The binder covered a surface of *Microbacterium* uridine kinase made up of a proline-rich loop, an arginine-bearing helical region and neighbouring strands and loops. All structures and binding effects described here were computed, not measured.

Target sequence: MSSENPVETLQRSLRDLLRQNAGNGRLVVAIDALDAAAATAFADGFAAAVGEDGTAVFRTTLADDAGDVRERLVAPFRAGEPFDGGSTPAPERAVLVVDGRFLHASGLRGLWNWSVWLESNPPIGAPRPDLPDAEKQYVRTARPRVAASVIVENSDPAHPVQVFGDFC

Starting minibinder sequence: MHMYFYPQTYEPIPEDIQELLKELGKLAEKDPKKAMEYLEKNKERLEKNGFTIHYLPHGVLIVYEPPEQ

Folding the sequences together gives this model.
């Protein structure tokens, strides 16, 4: 067997976890990160992994200020109705992969069947990043590391690693 | 080997712990075996100060998440 790309290997592992832990039907998966570009890139790869067996996969990136996410996107997707301004309803078995920032905020966290928190961390001993107040507030109050189904350490995006939470 | 720090919160880190983390970072860059020894020697101290240590296949992630505010 040839070696596999580490990113694709992890994304296939996460697809397998999604199928093991989530029900059937129309599933909504969130890919949440403070780094919007990282969330989008990871979501594209994850969606590709999900679709490898022919599963219908849909992709949406949410802007920071997106409104009516439940009414415009999630509810109609789940109902098998046209969603997100499109004309194509999802088949009975489908996955919608959503990426963005702040996706575990209280108004949004209940929408997802499953979710990934992507981290990008400085080396130990480096100065802490001076995050904008909105990002500090989000991390402190929404606690995405606790709320997400899976944590991925993505500081080197060519070698992402799943982190397992430990509550000791 | 890579050692990472997750900035879970902006709460201040005690000065003596900041110095510990700087020394750990220097060791991780030069001599990963000594970095691991230094980490293990100070593990209990870090944990008492709100740090959790995650051992990863390619390194270590140290998370600062002090209990409550």
């Amino acid at each position: 067997m040839s070696s596999e790309n580490p990113v694709e290997t992890l994304q296939r592992s996460l697809r397998d976890l999604l199928r093991q832990n989530a029900g059937n039907g129309r599933l909504v998966v969130a890919i949440d990160a403070l780094d919007a570009a990282a969330a989008t890139a990871f979501a594209d790869g994850f969606a590709a992994a999900v679709g490898e067996d022919g599963t219908a996969v849909f992709r949406t990136t949410l802007a920071d200020d997106a409104g009516d996410v439940r009414e415009r996107l999630v509810a109609p997707f789940r109902a098998g109705e046209p969603f997100d301004g499109g004309s194509t309803p999802a088949p009975e078995r489908a996955v919608l992969v959503v990426d963005g920032r702040f996706l575990h905020a209280s108004g949004l966290r209940g929408l997802w069947n499953w979710s990934v928190w992507l981290e990008s961390n400085p080396p130990i001993g480096a100065p802490r990043p001076d995050l904008p107040d909105a990002e500090k507030q989000y991390v402190r109050t929404a606690r995405p590391r606790v709320a997400a189904s899976v944590i991925v350490e993505n500081s080197d995006p060519a070698h992402p690693v799943q982190v397992f939470g430990d509550f000791c | 080997m890579h050692m990472y720090f997750y900035p879970q919160t902006y709460e201040p880190i005690p000065e003596d712990i900041q110095e510990l983390l700087k020394e750990l970072g220097k060791l991780a860059e030069k001599d990963p075996k000594k970095a691991m020894e230094y980490l293990e020697k100070n593990k209990e101290r870090l944990e008492k100060n709100g740090f959790t240590i995650h051992y990863l296949p390619h390194g270590v992630l140290i998370v600062y998440e002090p209990p409550e505010q």

The binder's first strand paired with the target loop, Met3 with Ile124 and Phe5 with Pro122, while its other strands lay against target Val161 and Val163. Throughout, residues numbered up to 69 belong to the binder and those above 100 to the target.

## Candidate 1

Arginine was put in place of Tyr6, which hydrogen-bonded to target Trp117 and touched Glu119, Asn121 and Arg145, and glutamate in place of Leu56, which grazed Glu153 and Val163. Per the model, binding fell relative to the starting design. No reliable pose emerged; a positive charge near Arg145 may have been unwelcome.

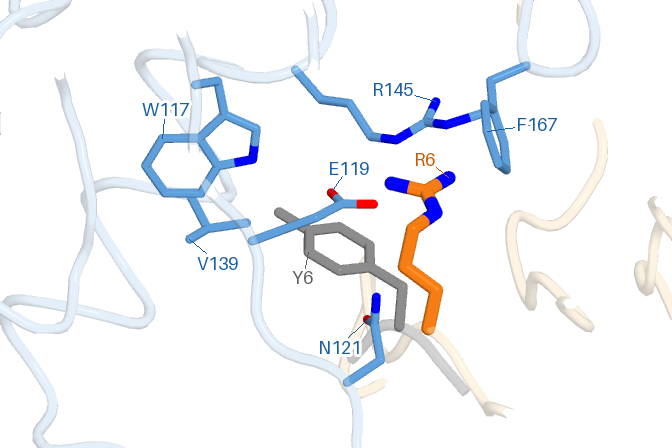
Arginine (orange) in place of binder Tyr6 (gray), with target residues including Trp117, Glu119 and Arg145 in blue. Here and below, any dashes link polar atoms that lie close in one sampled model; only those that persist from model to model count as bonds in the text.

## Candidate 2

This candidate had leucine in place of Met3, which contacted target Ile124, and glutamine in place of Glu65, which had no lasting contact. The mutations left the predicted interaction essentially unchanged and were not retained. Leu3 kept both the packing and the backbone hydrogen bond, suggesting that either hydrophobic side chain would serve.

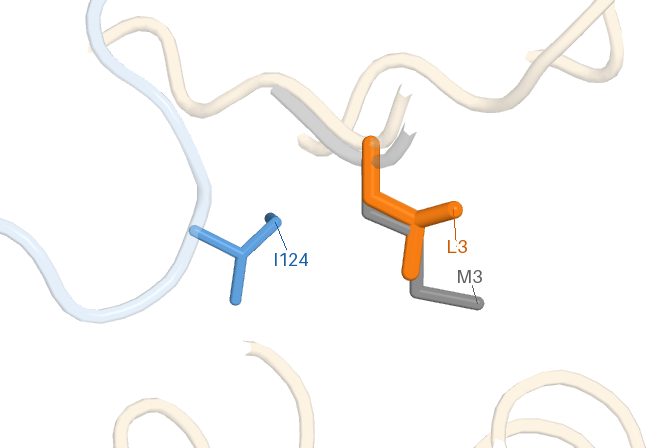
Leucine in place of Met3, with target Ile124.

## Candidate 3

Glutamate was put in place of Pro7, which touched target Pro122, Arg128 and Pro129, and leucine in place of Ile62, which touched Ile124. Predicted affinity stood far above that of the starting design, and this became the running best. Glu7 formed a salt bridge with Arg128, Leu62 stayed against Ile124, and Gln8 gained a hydrogen bond to the Val139 backbone. Charge pairing probably helped, although neither mutation was tested alone.

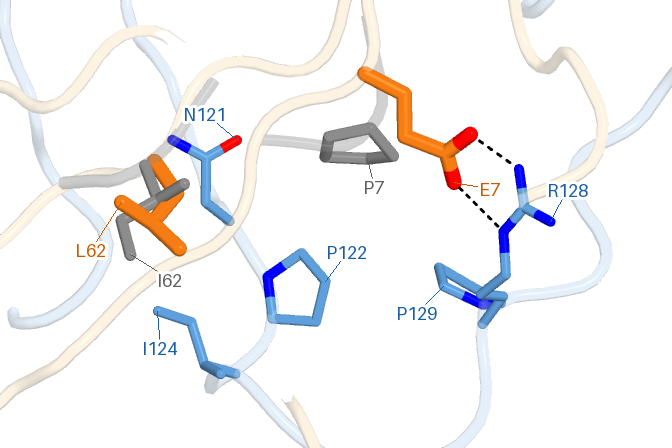
Glutamate in place of Pro7 and leucine in place of Ile62, with target Ile124 and Arg128.

## Candidate 4

The mutations were leucine in place of Glu7, the partner of target Arg128, and tryptophan in place of Leu62, beside Ile124. Modelled binding dropped sharply from the running best. Both new residues touched Ile124, but the strand slipped, with Phe5 replacing Met3 opposite Ile124. Either the missing salt bridge or the bulky indole could have displaced it.

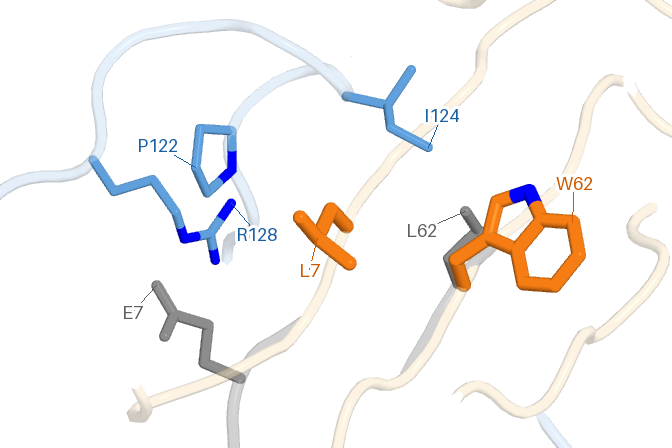
Leucine in place of Glu7 and tryptophan in place of Leu62, with target Ile124 and Arg128 and the old binder overlaid on the new pose.

## Candidate 5

Proline was put in place of Glu11, whose backbone bonded to target Arg128, and methionine in place of Leu61, which rested on Val163. The pair greatly weakened the predicted interaction. The binder could not be placed reliably, so contacts offered no explanation, though proline may have distorted its loop.

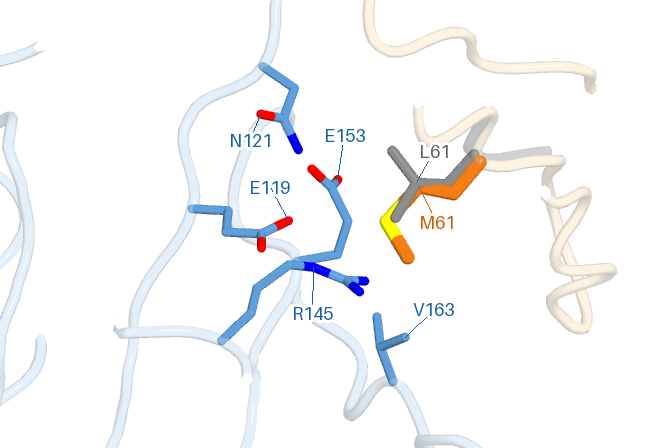
Methionine in place of Leu61, overlaid on the earlier pose, with target Glu153 and Val163.

## Candidate 6

This candidate carried phenylalanine in place of Leu56, against target Val161, and tyrosine in place of Leu62, against Ile124. Computed affinity stood far below that of the running best. Both rings kept those contacts, but His54 left Val163 and Pro57 left Val161. Crowding at position 56 or a poorly accommodated hydroxyl at 62 may have been responsible.

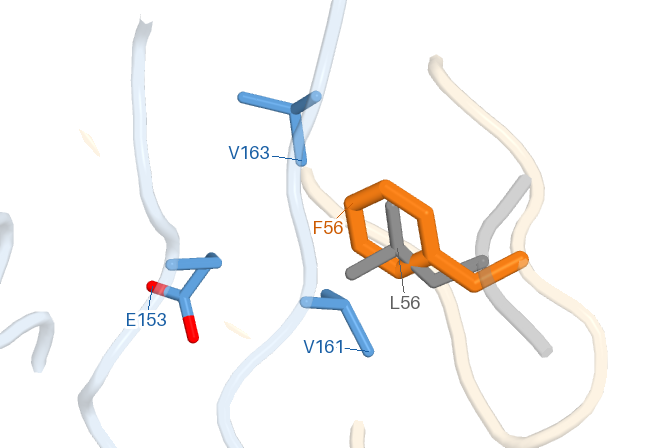
Phenylalanine in place of Leu56, with target Glu153, Val161 and Val163.

## Candidate 7

Histidine was put in place of Tyr4, which covered target Asn121, Glu153 and Ser155, and aspartate in place of Gln8, which bonded to Val139 and touched Arg143. In the model, binding declined steeply. His4 traded Glu153 for Pro122 and Pro123, while Asp8 formed a salt bridge with Arg143 but lost the Val139 bond. The new contacts apparently did not compensate.

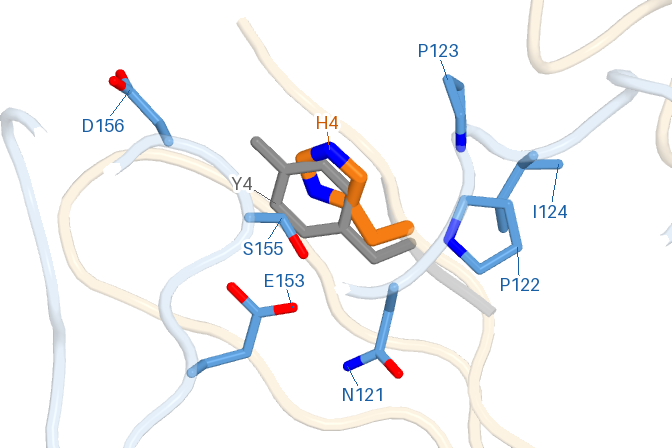
Histidine in place of Tyr4, with target Asn121, Pro123, Glu153 and Ser155.

## Candidate 8

The mutations were tyrosine in place of Glu7, paired with target Arg128, and threonine in place of Val63, which brushed Arg145. Together they weakened the modelled interaction. Tyr7 lay along Pro122 to Ile124 and Thr63 hydrogen-bonded to Asp166, but the strand pairing slipped as in candidate 4. This suggested that the salt bridge helped hold the strand in register.

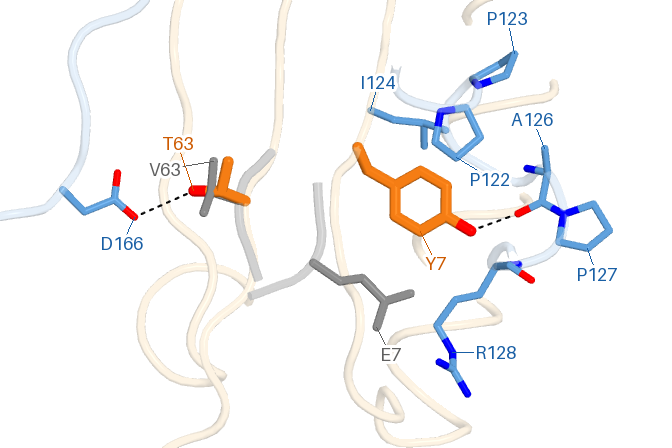
Tyrosine in place of Glu7 and threonine in place of Val63, with target Pro122, Arg128 and Asp166 and the old binder overlaid on the new pose.

## Candidate 9

Asparagine was put in place of Thr9, whose backbone bonded to target Arg140, and lysine in place of Glu29, a helix residue without stable target contact. Predicted affinity stood above that of the running best, and both mutations were carried forward. Asn9 kept the bond, Lys29 stayed free of the target, and Tyr6 gained contact with Val139. These small differences did not clearly explain the gain.

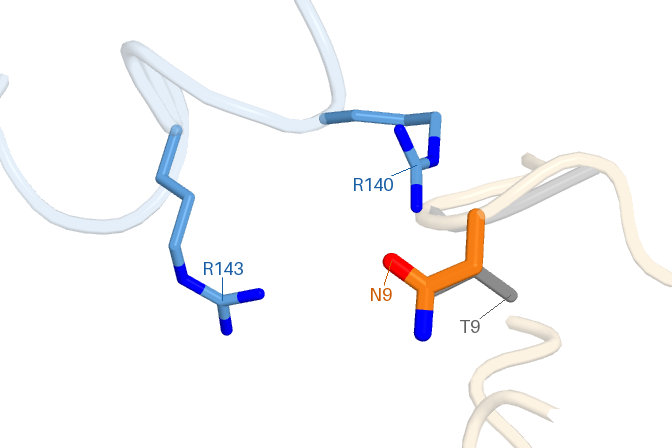
Asparagine in place of Thr9, with target Arg140 and Arg143.

## Candidate 10

This candidate had asparagine in place of Tyr4, over target Asn121, Glu153 and Ser155, and lysine in place of Glu65, by now salt-bridged to Arg143. Modelled binding moved sharply downward. No dependable pose was found; loss of the aromatic surface and repulsion from Arg143 were both plausible causes.

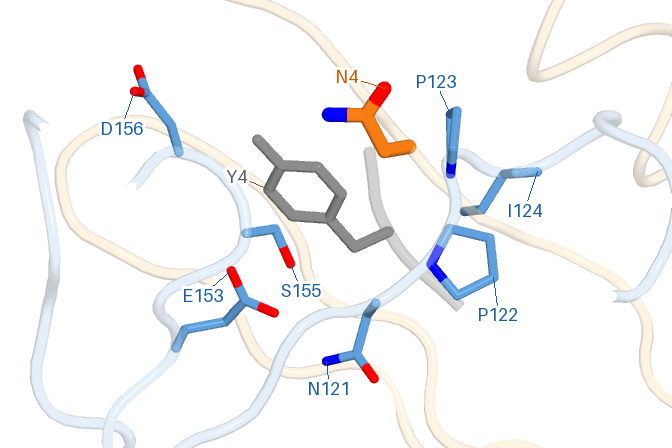
Asparagine in place of Tyr4, overlaid on the earlier pose, with target Asn121, Glu153 and Ser155.

## Candidate 11

Tyrosine was put in place of Glu7, the partner of target Arg128, and asparagine in place of Gln8, which engaged Val139 and Arg143. The combination greatly weakened the computed interaction. Tyr7 only skimmed Asn121 and Val139, and Asn8 hardly reached Val139. Removing both neighbouring polar anchors probably loosened this segment.

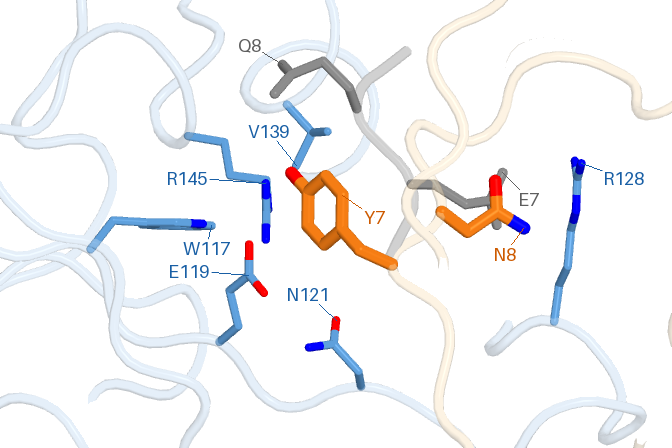
Tyrosine in place of Glu7 and asparagine in place of Gln8, with target Arg128 and Val139 and the old binder overlaid on the new pose.

## Candidate 12

The mutations were valine in place of Ile13, against target Arg128, and threonine in place of Leu62, against Ile124. Expected affinity stood far below that of the running best. Val13 made no lasting contact, Thr62 scarcely met Ile124, and the strand slipped. The smaller side chains seemed too short to support the target loop.

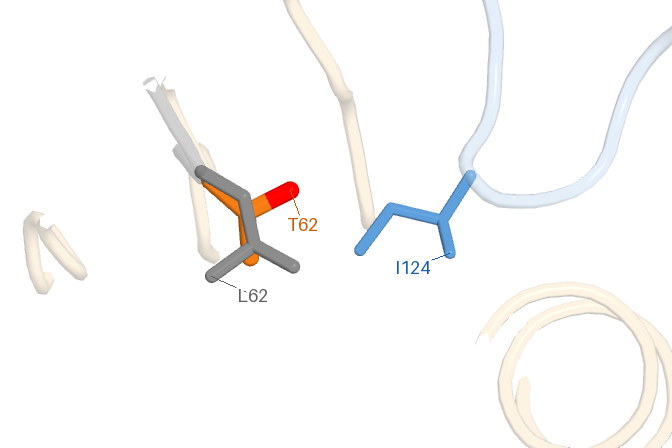
Threonine in place of Leu62, with target Ile124.

## Candidate 13

Glutamate was put in place of Gln8, bonded to target Val139, and arginine in place of Glu68, salt-bridged to Arg140. Per the model, binding fell steeply. Glu8 paired with Arg143 but lost the Val139 hydrogen bond, and Arg68 found no steady partner. Asn9 also released Arg140, so the damage may have come from both sites.

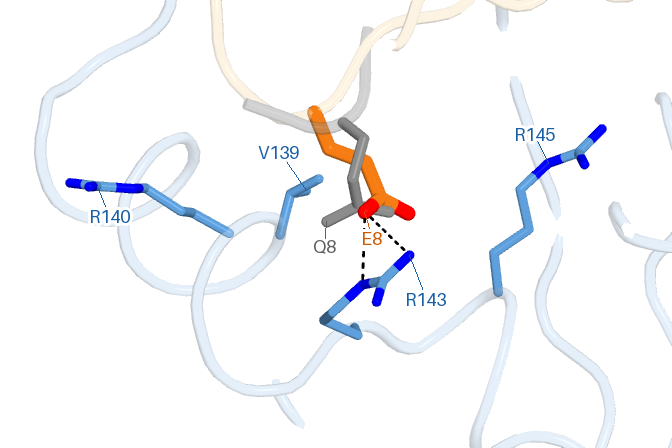
Glutamate in place of Gln8, with target Val139, Arg140 and Arg143.

## Candidate 14

This candidate carried methionine in place of Phe5 and phenylalanine in place of Leu62, where both old residues touched target Ile124. The pair strengthened the predicted interaction and joined the running best. Met5 kept the backbone bond to Pro122 but left Ile124, Phe62 lay against Ile124, and Lys22 reached Gly125. Relocating the aromatic ring may have improved the fit around the loop.

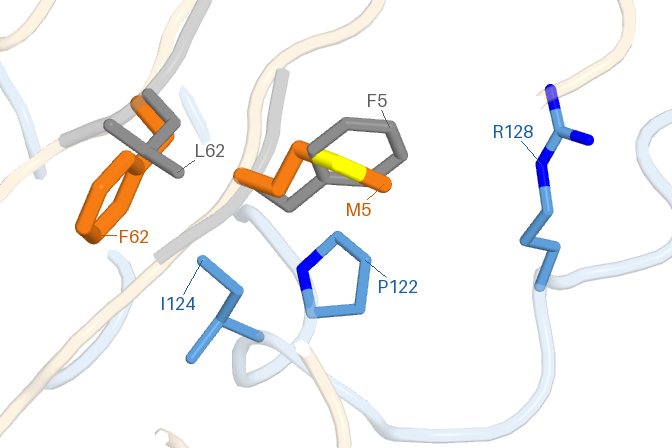
Methionine in place of Phe5 and phenylalanine in place of Leu62, with target Pro122 and Ile124.

## Candidate 15

Methionine was put in place of Ile13, against target Arg128, and phenylalanine in place of Tyr38, which had no persistent contact. Computed affinity stood about level with that of the running best, which was kept. Met13 still touched Arg128 and Phe38 remained unengaged, consistent with little change at the interface.

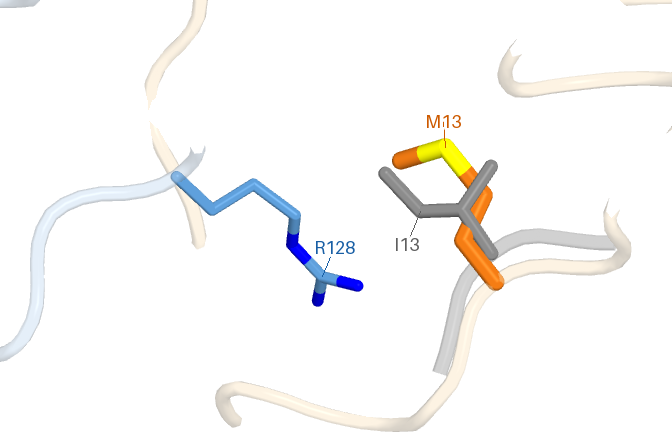
Methionine in place of Ile13, with target Arg128.

## Candidate 16

The mutations were tyrosine in place of Gln8, bonded to target Val139, and isoleucine in place of Phe62, against Ile124. Modelled binding dropped by a wide margin. Tyr8 touched Arg143 without bonding to Val139, and although Ile62 still met Ile124, Lys22 left Gly125. The lost bond and the smaller side chain at 62 may both have contributed.

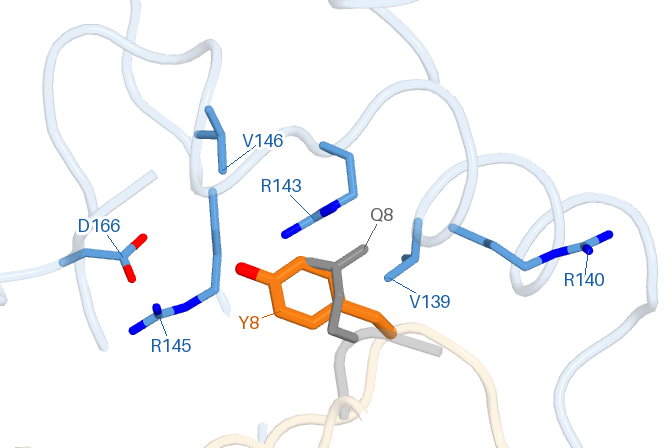
Tyrosine in place of Gln8, with target Val139 and Arg143.

## Candidate 17

Histidine was put in place of Leu61, which rested on target Glu153 and Val163, and tyrosine in place of Val63, which grazed Arg145. These mutations greatly weakened the predicted interaction. The pose was uncertain, so a poor fit of polar rings at these aliphatic positions remained a conjecture.

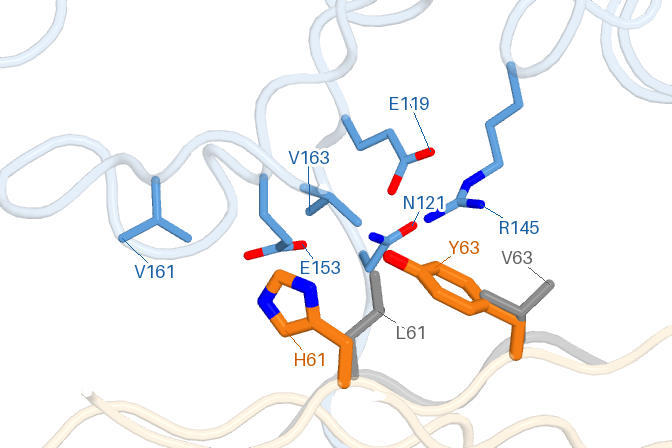
Histidine in place of Leu61 and tyrosine in place of Val63, overlaid on the earlier pose, with target Arg145, Glu153 and Val163.

## Candidate 18

This candidate had asparagine in place of Gln8, which engaged target Val139 and Arg143, and lysine in place of Glu44, which had no steady partner. Predicted affinity stood below that of the running best. Asn8 kept only the Arg143 contact, and Lys44 gained none. Being one methylene shorter, asparagine probably could not reach the Val139 backbone.

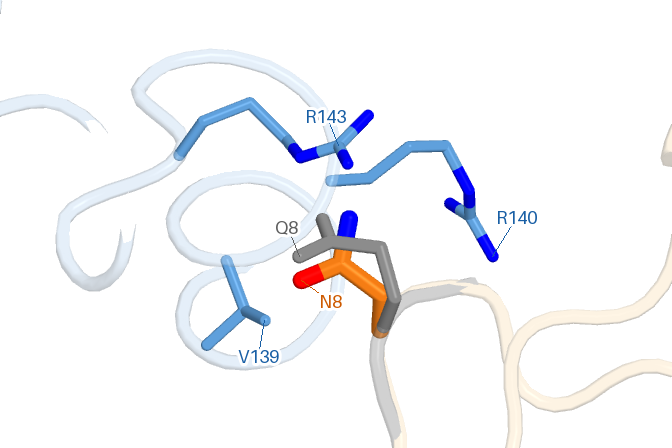
Asparagine in place of Gln8, with target Val139, Arg140 and Arg143.

## Candidate 19

Lysine was put in place of His2, which brushed target Asp156, and glutamate in place of Gln8, bonded to Val139. In the model, binding declined. Lys2 formed a salt bridge with Asp156 and Glu8 with Arg143, but the Val139 hydrogen bond and that of Asn9 to Arg140 disappeared. Glutamate has the reach of glutamine but lacks its hydrogen-bond donor, which likely mattered more than the added charge pairs.

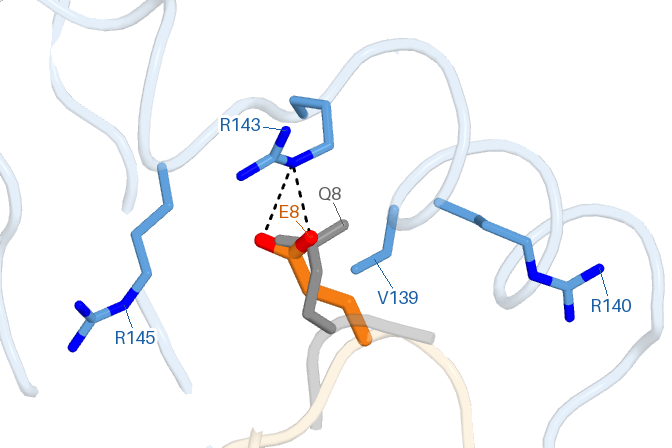
Glutamate in place of Gln8, with target Val139, Arg143 and Arg145.

## The resulting design

Candidate 14 was the overall best, with a confidently modelled interface and predicted binding far above that of the starting design. It carried Glu7 from candidate 3, Asn9 and Lys29 from candidate 9, and its own Met5 and Phe62.

Final sequence: MHMYMYEQNYEPIPEDIQELLKELGKLAKKDPKKAMEYLEKNKERLEKNGFTIHYLPHGVLFVYEPPEQ

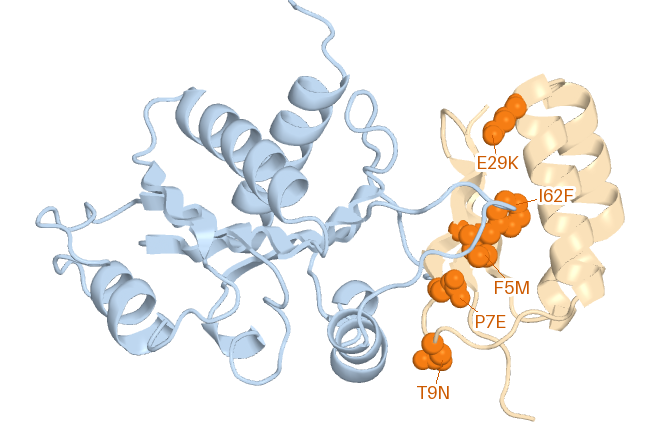
The whole final complex, with the target pale blue, the binder pale orange and side chains that differ from the start as orange spheres.

Because mutations came in pairs, preferences at single positions remained inferences. The predictions favored a first strand paired through the backbone at positions 3 and 5 with target Ile124 and Pro122, followed by glutamate at 7 for Arg128 and glutamine at 8 for the Val139 backbone. Around Ile124 they favored hydrophobic side chains: methionine or leucine at 3, and phenylalanine (alongside Met5) or leucine at 62. The better designs also kept tyrosines at 4 and 6, leucines at 56 and 61 near Val161 and Val163, a side chain at 13 long enough to reach Arg128, and glutamate at 65 near Arg143.

The predictions argued against hydrophobic or aromatic replacements for Glu7, against tryptophan, tyrosine or threonine at 62, and against positive charges facing the target's arginines. Every candidate that replaced Gln8 was predicted to bind less well, even when it gained a salt bridge in return.